User: My target is the bacterial arabinose 5-phosphate isomerase KpsF, and my starting design is a nanobody. How does it sit?

Target: MRLRDLMTRDLPSAAPDDTIGEAARKMVAGDVKALPVCAEGRLVGILTDWDVTRAVAASASPTTEPVARWMSEQPVAAPPDALLTDASELMAQYQIHHLPVVRDGMVEGMVHLDVDWNRLGEAGMPAPSFQSRI

Starting design: QVQLQESGGGLVQAGGSLRLSCAASGSIAGINSAGWYRQAPGKQRELVAHSNSDGETTYADSVKGRFTISRDNAKNTVYLQMNSLKPEDTAVYYCNALIELLTGPLVLYWGQGTQVTVSS

Here is the predicted structure of the unmutated complex.
Amino acid sequence: MRLRDLMTRDLPSAAPDDTIGEAARKMVAGDVKALPVCAEGRLVGILTDWDVTRAVAASASPTTEPVARWMSEQPVAAPPDALLTDASELMAQYQIHHLPVVRDGMVEGMVHLDVDWNRLGEAGMPAPSFQSRI
Amino acid sequence: QVQLQESGGGLVQAGGSLRLSCAASGSIAGINSAGWYRQAPGKQRELVAHSNSDGETTYADSVKGRFTISRDNAKNTVYLQMNSLKPEDTAVYYCNALIELLTGPLVLYWGQGTQVTVSS
């Protein structure tokens, strides 16, 4: 099973100069908790709902604060040919819930991993418990 | 411990040339893709040039024909040759790259930026 076989395609993305409010609306409209941040389709960062929450907690204006100020600038990513099992281990190792799938810098999709390992009963898979994103 | 280090910026007269370098250091397997961006004061950061893993390149219209992105995979270094510079090219130039770590993941890194100033 490779990432291209199961990744979410046609997902919303943010531009670095989008406002935090616009990004939040994209998350709600798309029913997603993270947006890849792209410049002309190329990955430049990632913004999560937690990043939006941090901005609000810091009294950032949702109508003026840019995504670029709050995004993670060092996202971990994987190619479409990566195995799901390797990607799952990677996401557990980096304690992330959202993995951009990129080819030549272009975002082709996103993988979201459920992190309740105890309910899945899988031996050998670490349970992520991380609050901060990439 | 991976870092991208930019160099080669400076002051140049209009019509002149500069070559920017972006060297990746640390425990890396290689550079997957890389790009150059620029940001002038009060403006948004914009893509200037991008090189994918197979060497295909893309340029912003404003620099096409004047700038050339290239890379030396043996040195883990990305270059931007900037010719026929104009005052409107004045900006801080940033590189970024999707880096293959020795442990297997791709991680995006940004350089610190280098100032390019083109005087008339």
């Amino acid at each position: 099973m490779r990432l291209r076989d199961l990744m979410t395609r046609d997902l919303p993305s943010a531009a670095p100069d989008d406002t935090i409010g616009e990004a939040a609306r994209k998350m709600v409209a798309g029913d997603v908790k993270a947006l890849p941040v792209c410049a002309e389709g190329r990955l430049v960062g990632i913004l999560t709902d937690w990043d939006v929450t941090r901005a609000v907690a810091a009294s950032a204006s949702p109508t003026t604060e840019p995504v670029a100020r709050w995004m993670s600038e060092q996202p971990v990513a994987a190619p479409p040919d990566a195995l799901l099992t390797d990607a799952s281990e990677l996401m557990a190792q980096y304690q992330i819930h959202h993995l951009p799938v990129v080819r030549d810098g272009m975002v082709e999709g996103m993988v979201h991993l459920d992190v309740d390992w105890n309910r899945l009963g899988e031996a050998g898979m670490p349970a992520p418990s991380f609050q901060s994103r990439i | 411990q991976v870092q991208l280090q930019e160099s080669g910026g400076g002051l140049v007269q209009a019509g002149g040339s500069l070559r920017l370098s972006c060297a990746a250091s640390g425990s890396i397997a290689g550079i997957n893709s890389a790009g150059w961006y620029r940001q002038a004061p009060g403006k948004q950061r914009e893509l200037v040039a991008h090189s994918n893993s197979d060497g295909e390149t893309t340029y912003a219209d404003s620099v096409k024909g004047r700038f050339t992105i290239s890379r030396d995979n043996a040195k883990n270094t990305v270059y931007l040759q900037m010719n026929s510079l104009k005052p409107e090219d004045t900006a801080v130039y940033y590189c970024n790259a999707l880096i293959e770590l020795l442990t297997g993941p791709l991680v995006l890194y940004w350089g610190q930026g280098t100032q390019v100033t083109v005087s008339s």

Expert: The structures and outcomes here are all computed predictions, untested by experiment. Numbering is sequential along each chain, not an antibody scheme, and residues are the binder's unless marked as the target's.

CDR3 lies along a target strand, with Leu106 and Leu108 forming backbone hydrogen bonds to target Ala77 and Pro75. Framework Tyr37 and Trp110 rest against target Val44. In CDR2, His50 and Thr58 hydrogen-bond to target Arg42, and Ser53 to target Asp104.

User: Each step mutates the parent sequence, the best design so far. Leu98 in CDR3 only grazes target Val102 and Gly105. Is Leu98 to Phe harmful or helpful?

Expert: Helpful, the predictions say, and it joins the parent sequence. Phe98 packs against both of those residues plus target Leu43 and Ala77, though Leu106 and Val107 lose some contact. The larger ring probably fills a nonpolar patch that leucine hardly reaches.

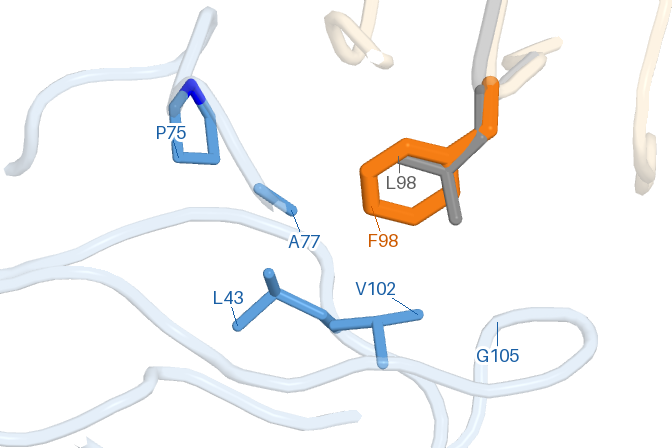
Leu98 to Phe, with the old side chain gray, the new one orange, and target residues including Leu43, Ala77 and Val102 blue. Throughout, dashed lines are the polar contacts of just the one model drawn; the text goes by what most predictions agree on, which may be fewer bonds.

User: Val107 now lightly touches target Gln74, Pro75 and Val76. If Val107 to Ala were the only difference, would binding remain the same?

Expert: No, it is predicted to decrease, so valine stays. Alanine still brushes target Pro75 and Val76 but misses target Gln74. Valine's branched side chain may also help keep this stretch extended.

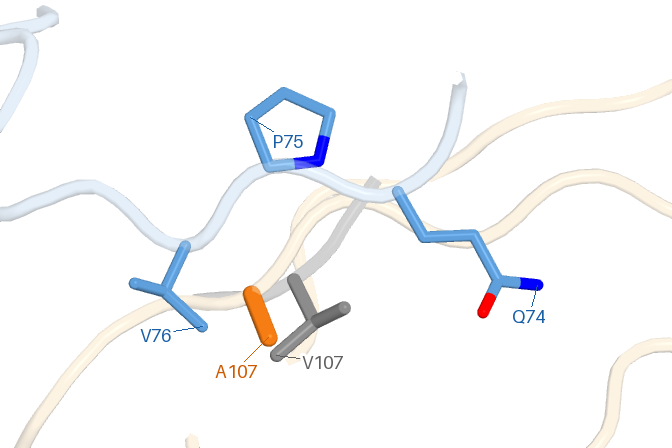
Val107 to Ala beside target Gln74, Pro75 and Val76.

User: Gly104 in CDR3 has no steady target contact. In what direction, if any, would Gly104 to Ile move binding?

Expert: Upward, as modelled, and the mutation is kept. Ile104 meets Leu90 and Tyr94 on a target helix, likely burying nonpolar surface that glycine leaves open. Pro105 and Leu106 gain packing too, while Phe98 loses target Ala77 and Trp110 loses a hydrogen bond.

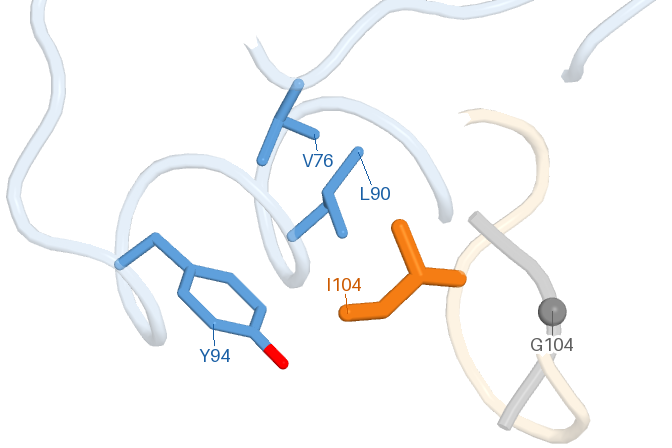
Gly104 to Ile near target Val76, Leu90 and Tyr94.

User: The next step combines Ala34 to Gly, Leu102 to Ala and Pro105 to Leu. Only the proline has steady contacts, with target Ala78, Pro79 and Leu90. Which way does affinity move?

Expert: Predicted affinity rises, and all three carry forward. Leu105 lies against target Leu90 and Tyr94, while Ile104 leaves that tyrosine and gains target Ala82 and Asp86. Better coverage of the helix is a plausible cause, but no mutation can be credited alone.

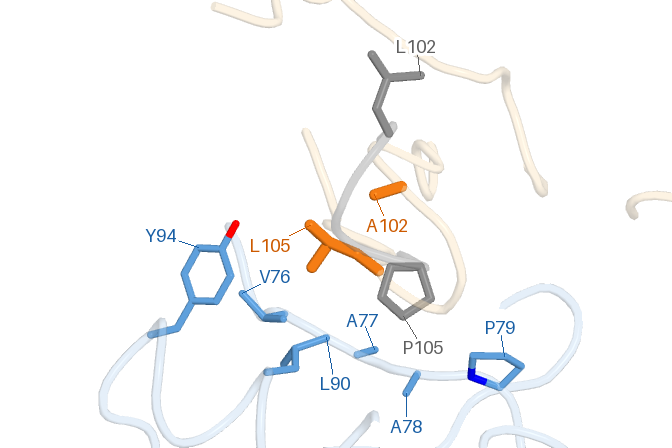
Pro105 to Leu and Leu102 to Ala, with target Ala78, Pro79, Leu90 and Tyr94.

User: Ser53 hydrogen-bonds to target Asp104, and Asn96 in CDR3 skims target Val44. Tighter or looser after Ser53 to Val with Asn96 to His?

Expert: Far looser in the prediction, so both are dropped. Val53 loses the serine's backbone and side-chain hydrogen bonds. New ones from His96 to the backbone of target Leu43 and from Asn52 to target Asp104 apparently cannot compensate, though the histidine could itself be costly.

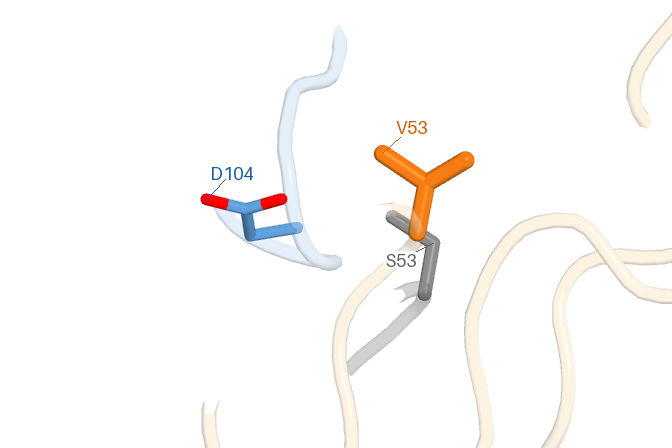
Ser53 to Val beside target Asp104.

User: His50 leans on target Arg42 and hydrogen-bonds to it. Does His50 to Asp help or harm?

Expert: It harms predicted binding, and the parent sequence stands. Asp50 keeps contact with the arginine and forms a salt bridge, but that may not repay losing a ring and stripping water from a charged group.

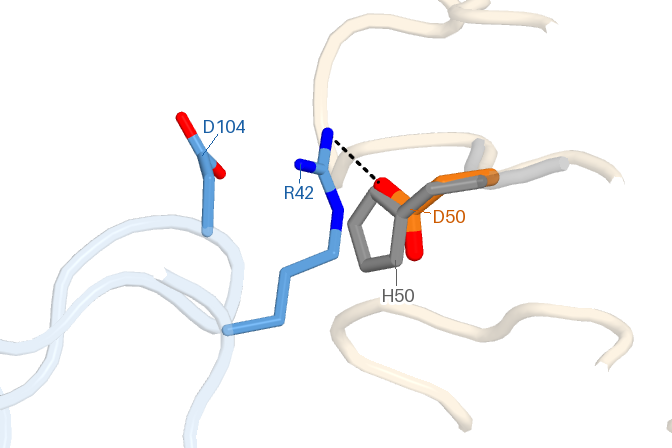
His50 to Asp with target Arg42 and Asp104.

User: Thr58 also hydrogen-bonds to target Arg42. With Thr58 to Asn alone, would binding stay the same?

Expert: Yes, it is expected to stay about the same, and the mutation is not kept. Asn58 scarcely reaches the arginine, suggesting that this hydrogen bond is worth little.

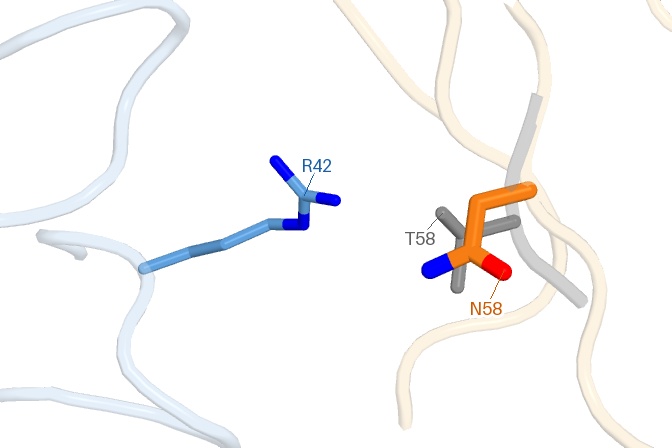
Thr58 to Asn beside target Arg42.

User: Thr103 in CDR3 makes no lasting target contact. Where, if anywhere, would Thr103 to Arg move binding?

Expert: Computed binding stays roughly put, so threonine remains. Arg103 forms a salt bridge with target Asp86, but competition from water and the cost of ordering a flexible side chain may cancel the benefit.

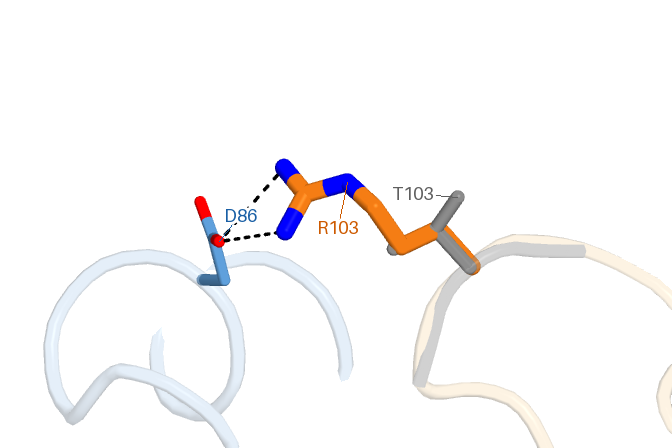
Thr103 to Arg beside target Asp86.

User: Now take Asn32 to Asp, His50 to Phe and Thr103 to Arg together. Asn32 in CDR1 grazes target Asp104, His50 holds target Arg42, and Thr103 has no steady partner. Which direction does affinity go?

Expert: Essentially nowhere, by prediction, and the set is not adopted. Phe50 packs against target Arg42 and Asp104, Arg103 again pairs with target Asp86, and Phe98 loses target Ala77. Asp32 puts a negative charge near target Asp104, so repulsion might offset a gain elsewhere.

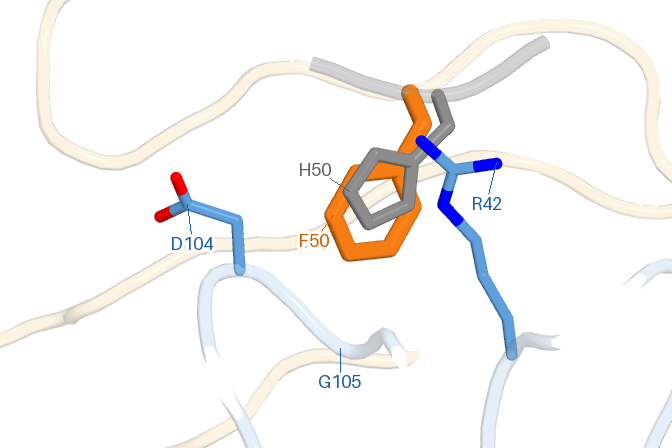
His50 to Phe with target Arg42, Asp104 and Gly105.

User: Suppose His50 to Phe, at that same arginine contact, comes with Ile28 to Ser, at a CDR1 position without steady contact. Tighter or looser?

Expert: Tighter, as computed, and both enter the parent sequence. Phe50 gives up the hydrogen bond but spans target Arg42 and Asp104. Leu101 gains target Tyr94 and Leu105 gains target Val76, while Ser33 and Phe98 lose some packing. An aromatic face probably suits arginine's flat charged group, although Ser28 may contribute too.

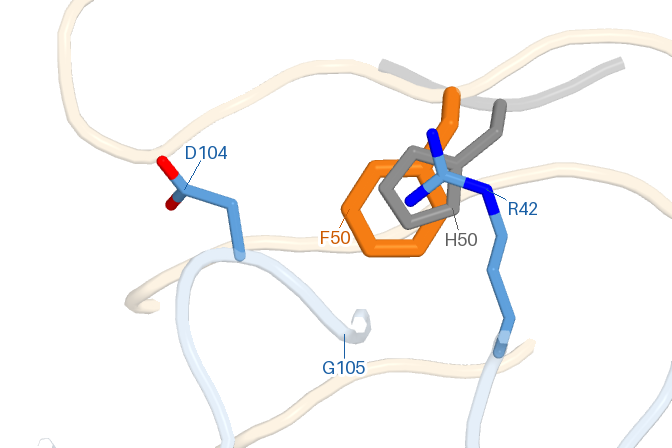
His50 to Phe among target Arg42, Asp104 and Gly105.

User: Asn52 rests on target Asp104 and Ser53 hydrogen-bonds to it, while Leu108 packs against target Val44 and Pro75. Is combining Asn52 to Arg, Ser53 to Arg and Leu108 to Val harmful or helpful?

Expert: Very harmful, according to the prediction, so none is kept. Arg52 makes a salt bridge to target Asp104, but Arg53 loses the serine's hydrogen bonds, Val108 loses target Val44, and Phe98 loses target Leu43. Matching charge seems a poor substitute for close fit, though the blame cannot be divided here.

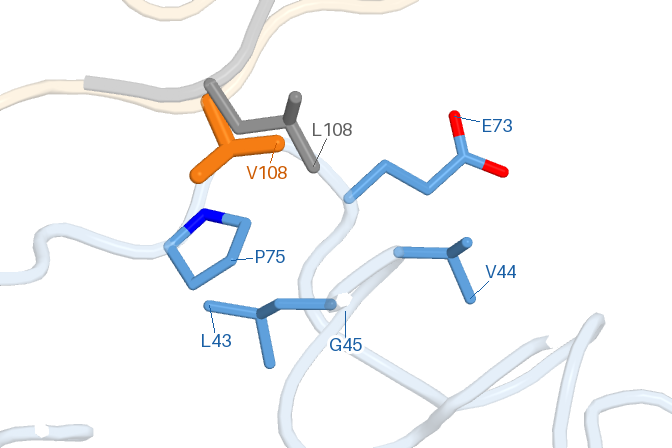
Leu108 to Val near target Leu43, Val44 and Pro75.

User: Thr58 now only brushes target Arg42, and Leu108 still covers target Val44 and Pro75. With just Thr58 to Asn and Leu108 to Val, would binding remain the same?

Expert: No, modelled binding decreases, and the pair is discarded. Asn58 still brushes the arginine, while Val108 keeps its backbone bond to target Pro75 but loses target Val44. Since Thr58 to Asn is about neutral in an earlier parent sequence, valine's shorter reach is the likelier cause.

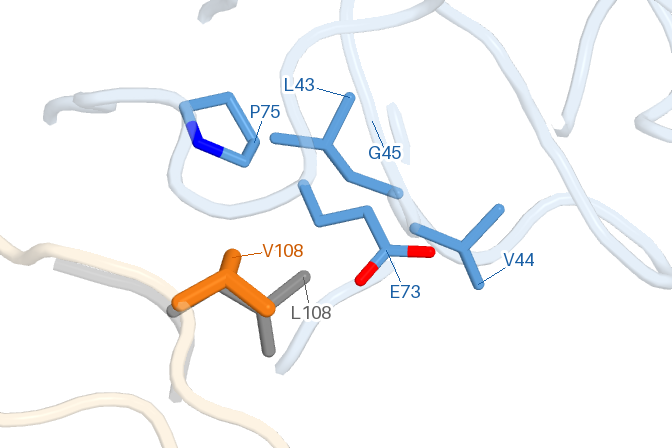
Leu108 to Val with target Val44, Glu73 and Pro75.

User: Leu106 bonds backbone to backbone with target Ala77. In what direction, if any, would Leu106 to Ser shift binding?

Expert: No real shift is predicted, so leucine stays. Serine keeps the same bond, while Phe98 picks up target Val102 and Leu105 picks up target Leu99. This position appears to work mainly through its backbone.

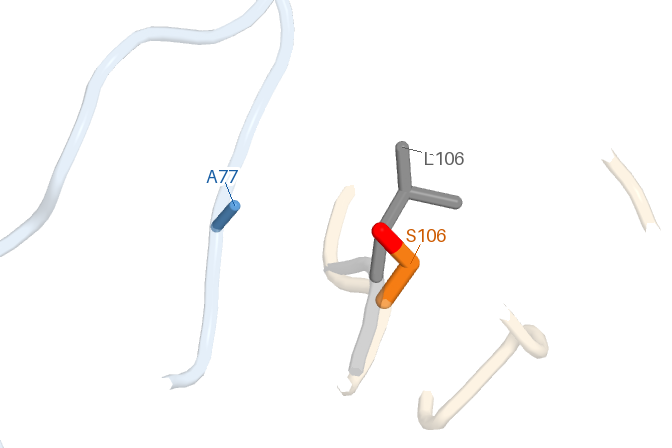
Leu106 to Ser beside target Ala77.

User: Ile104 nestles against target Ala82, Asp86, Ala87 and Leu90. Which way does affinity move with Ile104 to Asp?

Expert: Downward in the prediction, so isoleucine is retained. The new aspartate touches target Pro79 and Ala82 but loses the helix packing. A carboxylate probably fits badly on a largely nonpolar patch beside target Asp86.

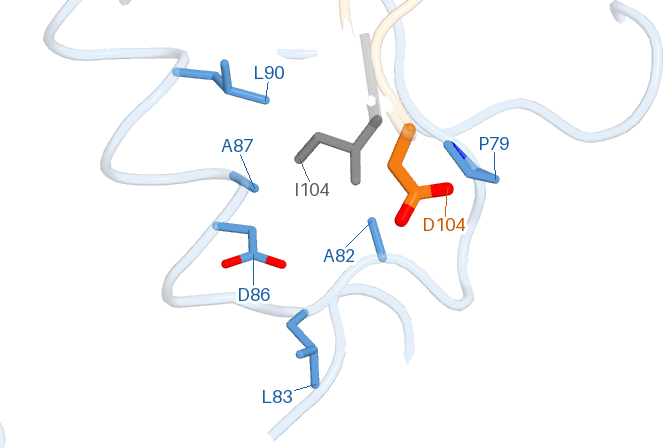
Ile104 to Asp with target Pro79, Ala82, Asp86 and Leu90.

User: Phe50 spans target Arg42 and Asp104, and Ile104 has those same helix contacts. Tighter or looser after Phe50 to Ile with Ile104 to Thr?

Expert: Looser, as modelled, and neither is kept. Ile50 retains only target Arg42, Thr104 retains only target Asp86 and Ala87, and Leu105 trades target Tyr94 for target Leu99. Both replacements seem to cover less surface, and either could explain the drop.

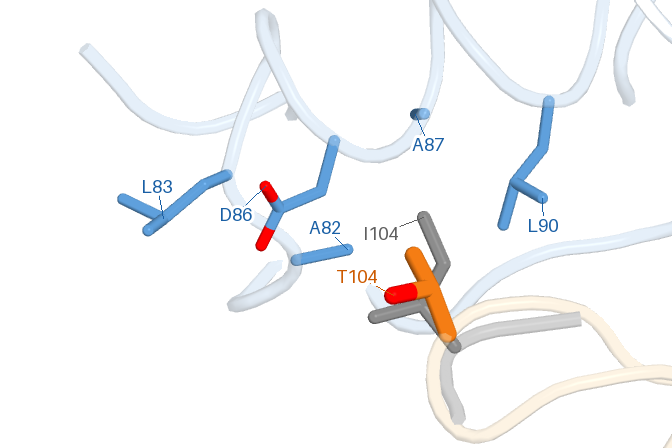
Ile104 to Thr with target Ala82, Asp86, Ala87 and Leu90.

User: Ser33 in CDR1 is now in only faint contact with target Asp104. Is Ser33 to His harmful or helpful?

Expert: Strongly harmful to predicted binding, so serine stays. His33 presses against target Asp104, and Ser53 loses its backbone hydrogen bond to that residue. The bulkier ring probably disturbs a closely fitted polar site.

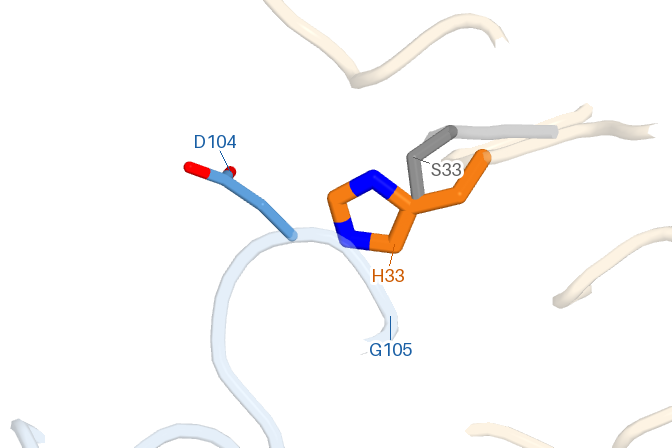
Ser33 to His beside target Asp104 and Gly105.

User: Which design comes out best overall?

Expert: It carries Ile28 to Ser, Ala34 to Gly, His50 to Phe, Leu98 to Phe, Leu102 to Ala, Gly104 to Ile and Pro105 to Leu. It is predicted to bind far better than the start, with a confidently modelled interface.

Final design: QVQLQESGGGLVQAGGSLRLSCAASGSSAGINSGGWYRQAPGKQRELVAFSNSDGETTYADSVKGRFTISRDNAKNTVYLQMNSLKPEDTAVYYCNAFIELATILLVLYWGQGTQVTVSS

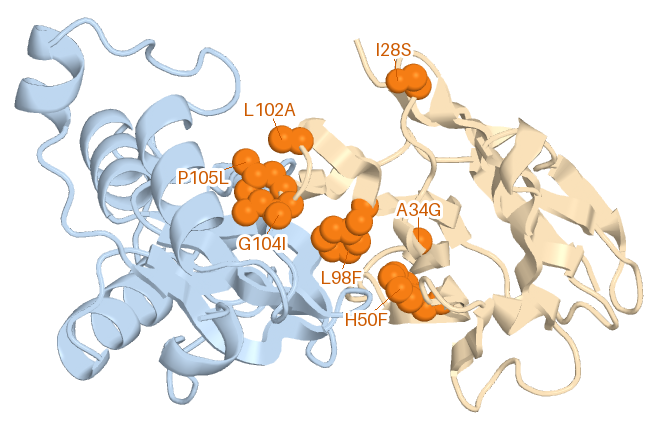
The final complex, with the target pale blue, the binder pale orange, and side chains that differ from the start as orange spheres.

User: What does this target want from a binder?

Expert: The predictions favor substantial nonpolar side chains in CDR3: Phe98 against target Leu43 and Gly105, Ile104 and Leu105 on the target helix around Leu90, and Leu108 reaching target Val44 alongside Tyr37 and Trp110. Backbone bonds from positions 106 and 108 hold the target strand, with serine tolerated at 106 and valine preferred to alanine at 107.

Around target Arg42 and Asp104, they favor an aromatic ring at 50, a small residue at 33 and a hydrogen-bonding serine at 53, though the evidence for Phe50, Ser53, Leu105 and Leu108 comes from combined mutations.

They argue against shortening Leu108, making Ile104 polar or charged, or crowding target Asp104: each of the steepest predicted losses includes a broken hydrogen bond from position 53. No step that adds a salt bridge improves predicted binding, so the better prospect is to extend nonpolar packing while leaving that polar site intact.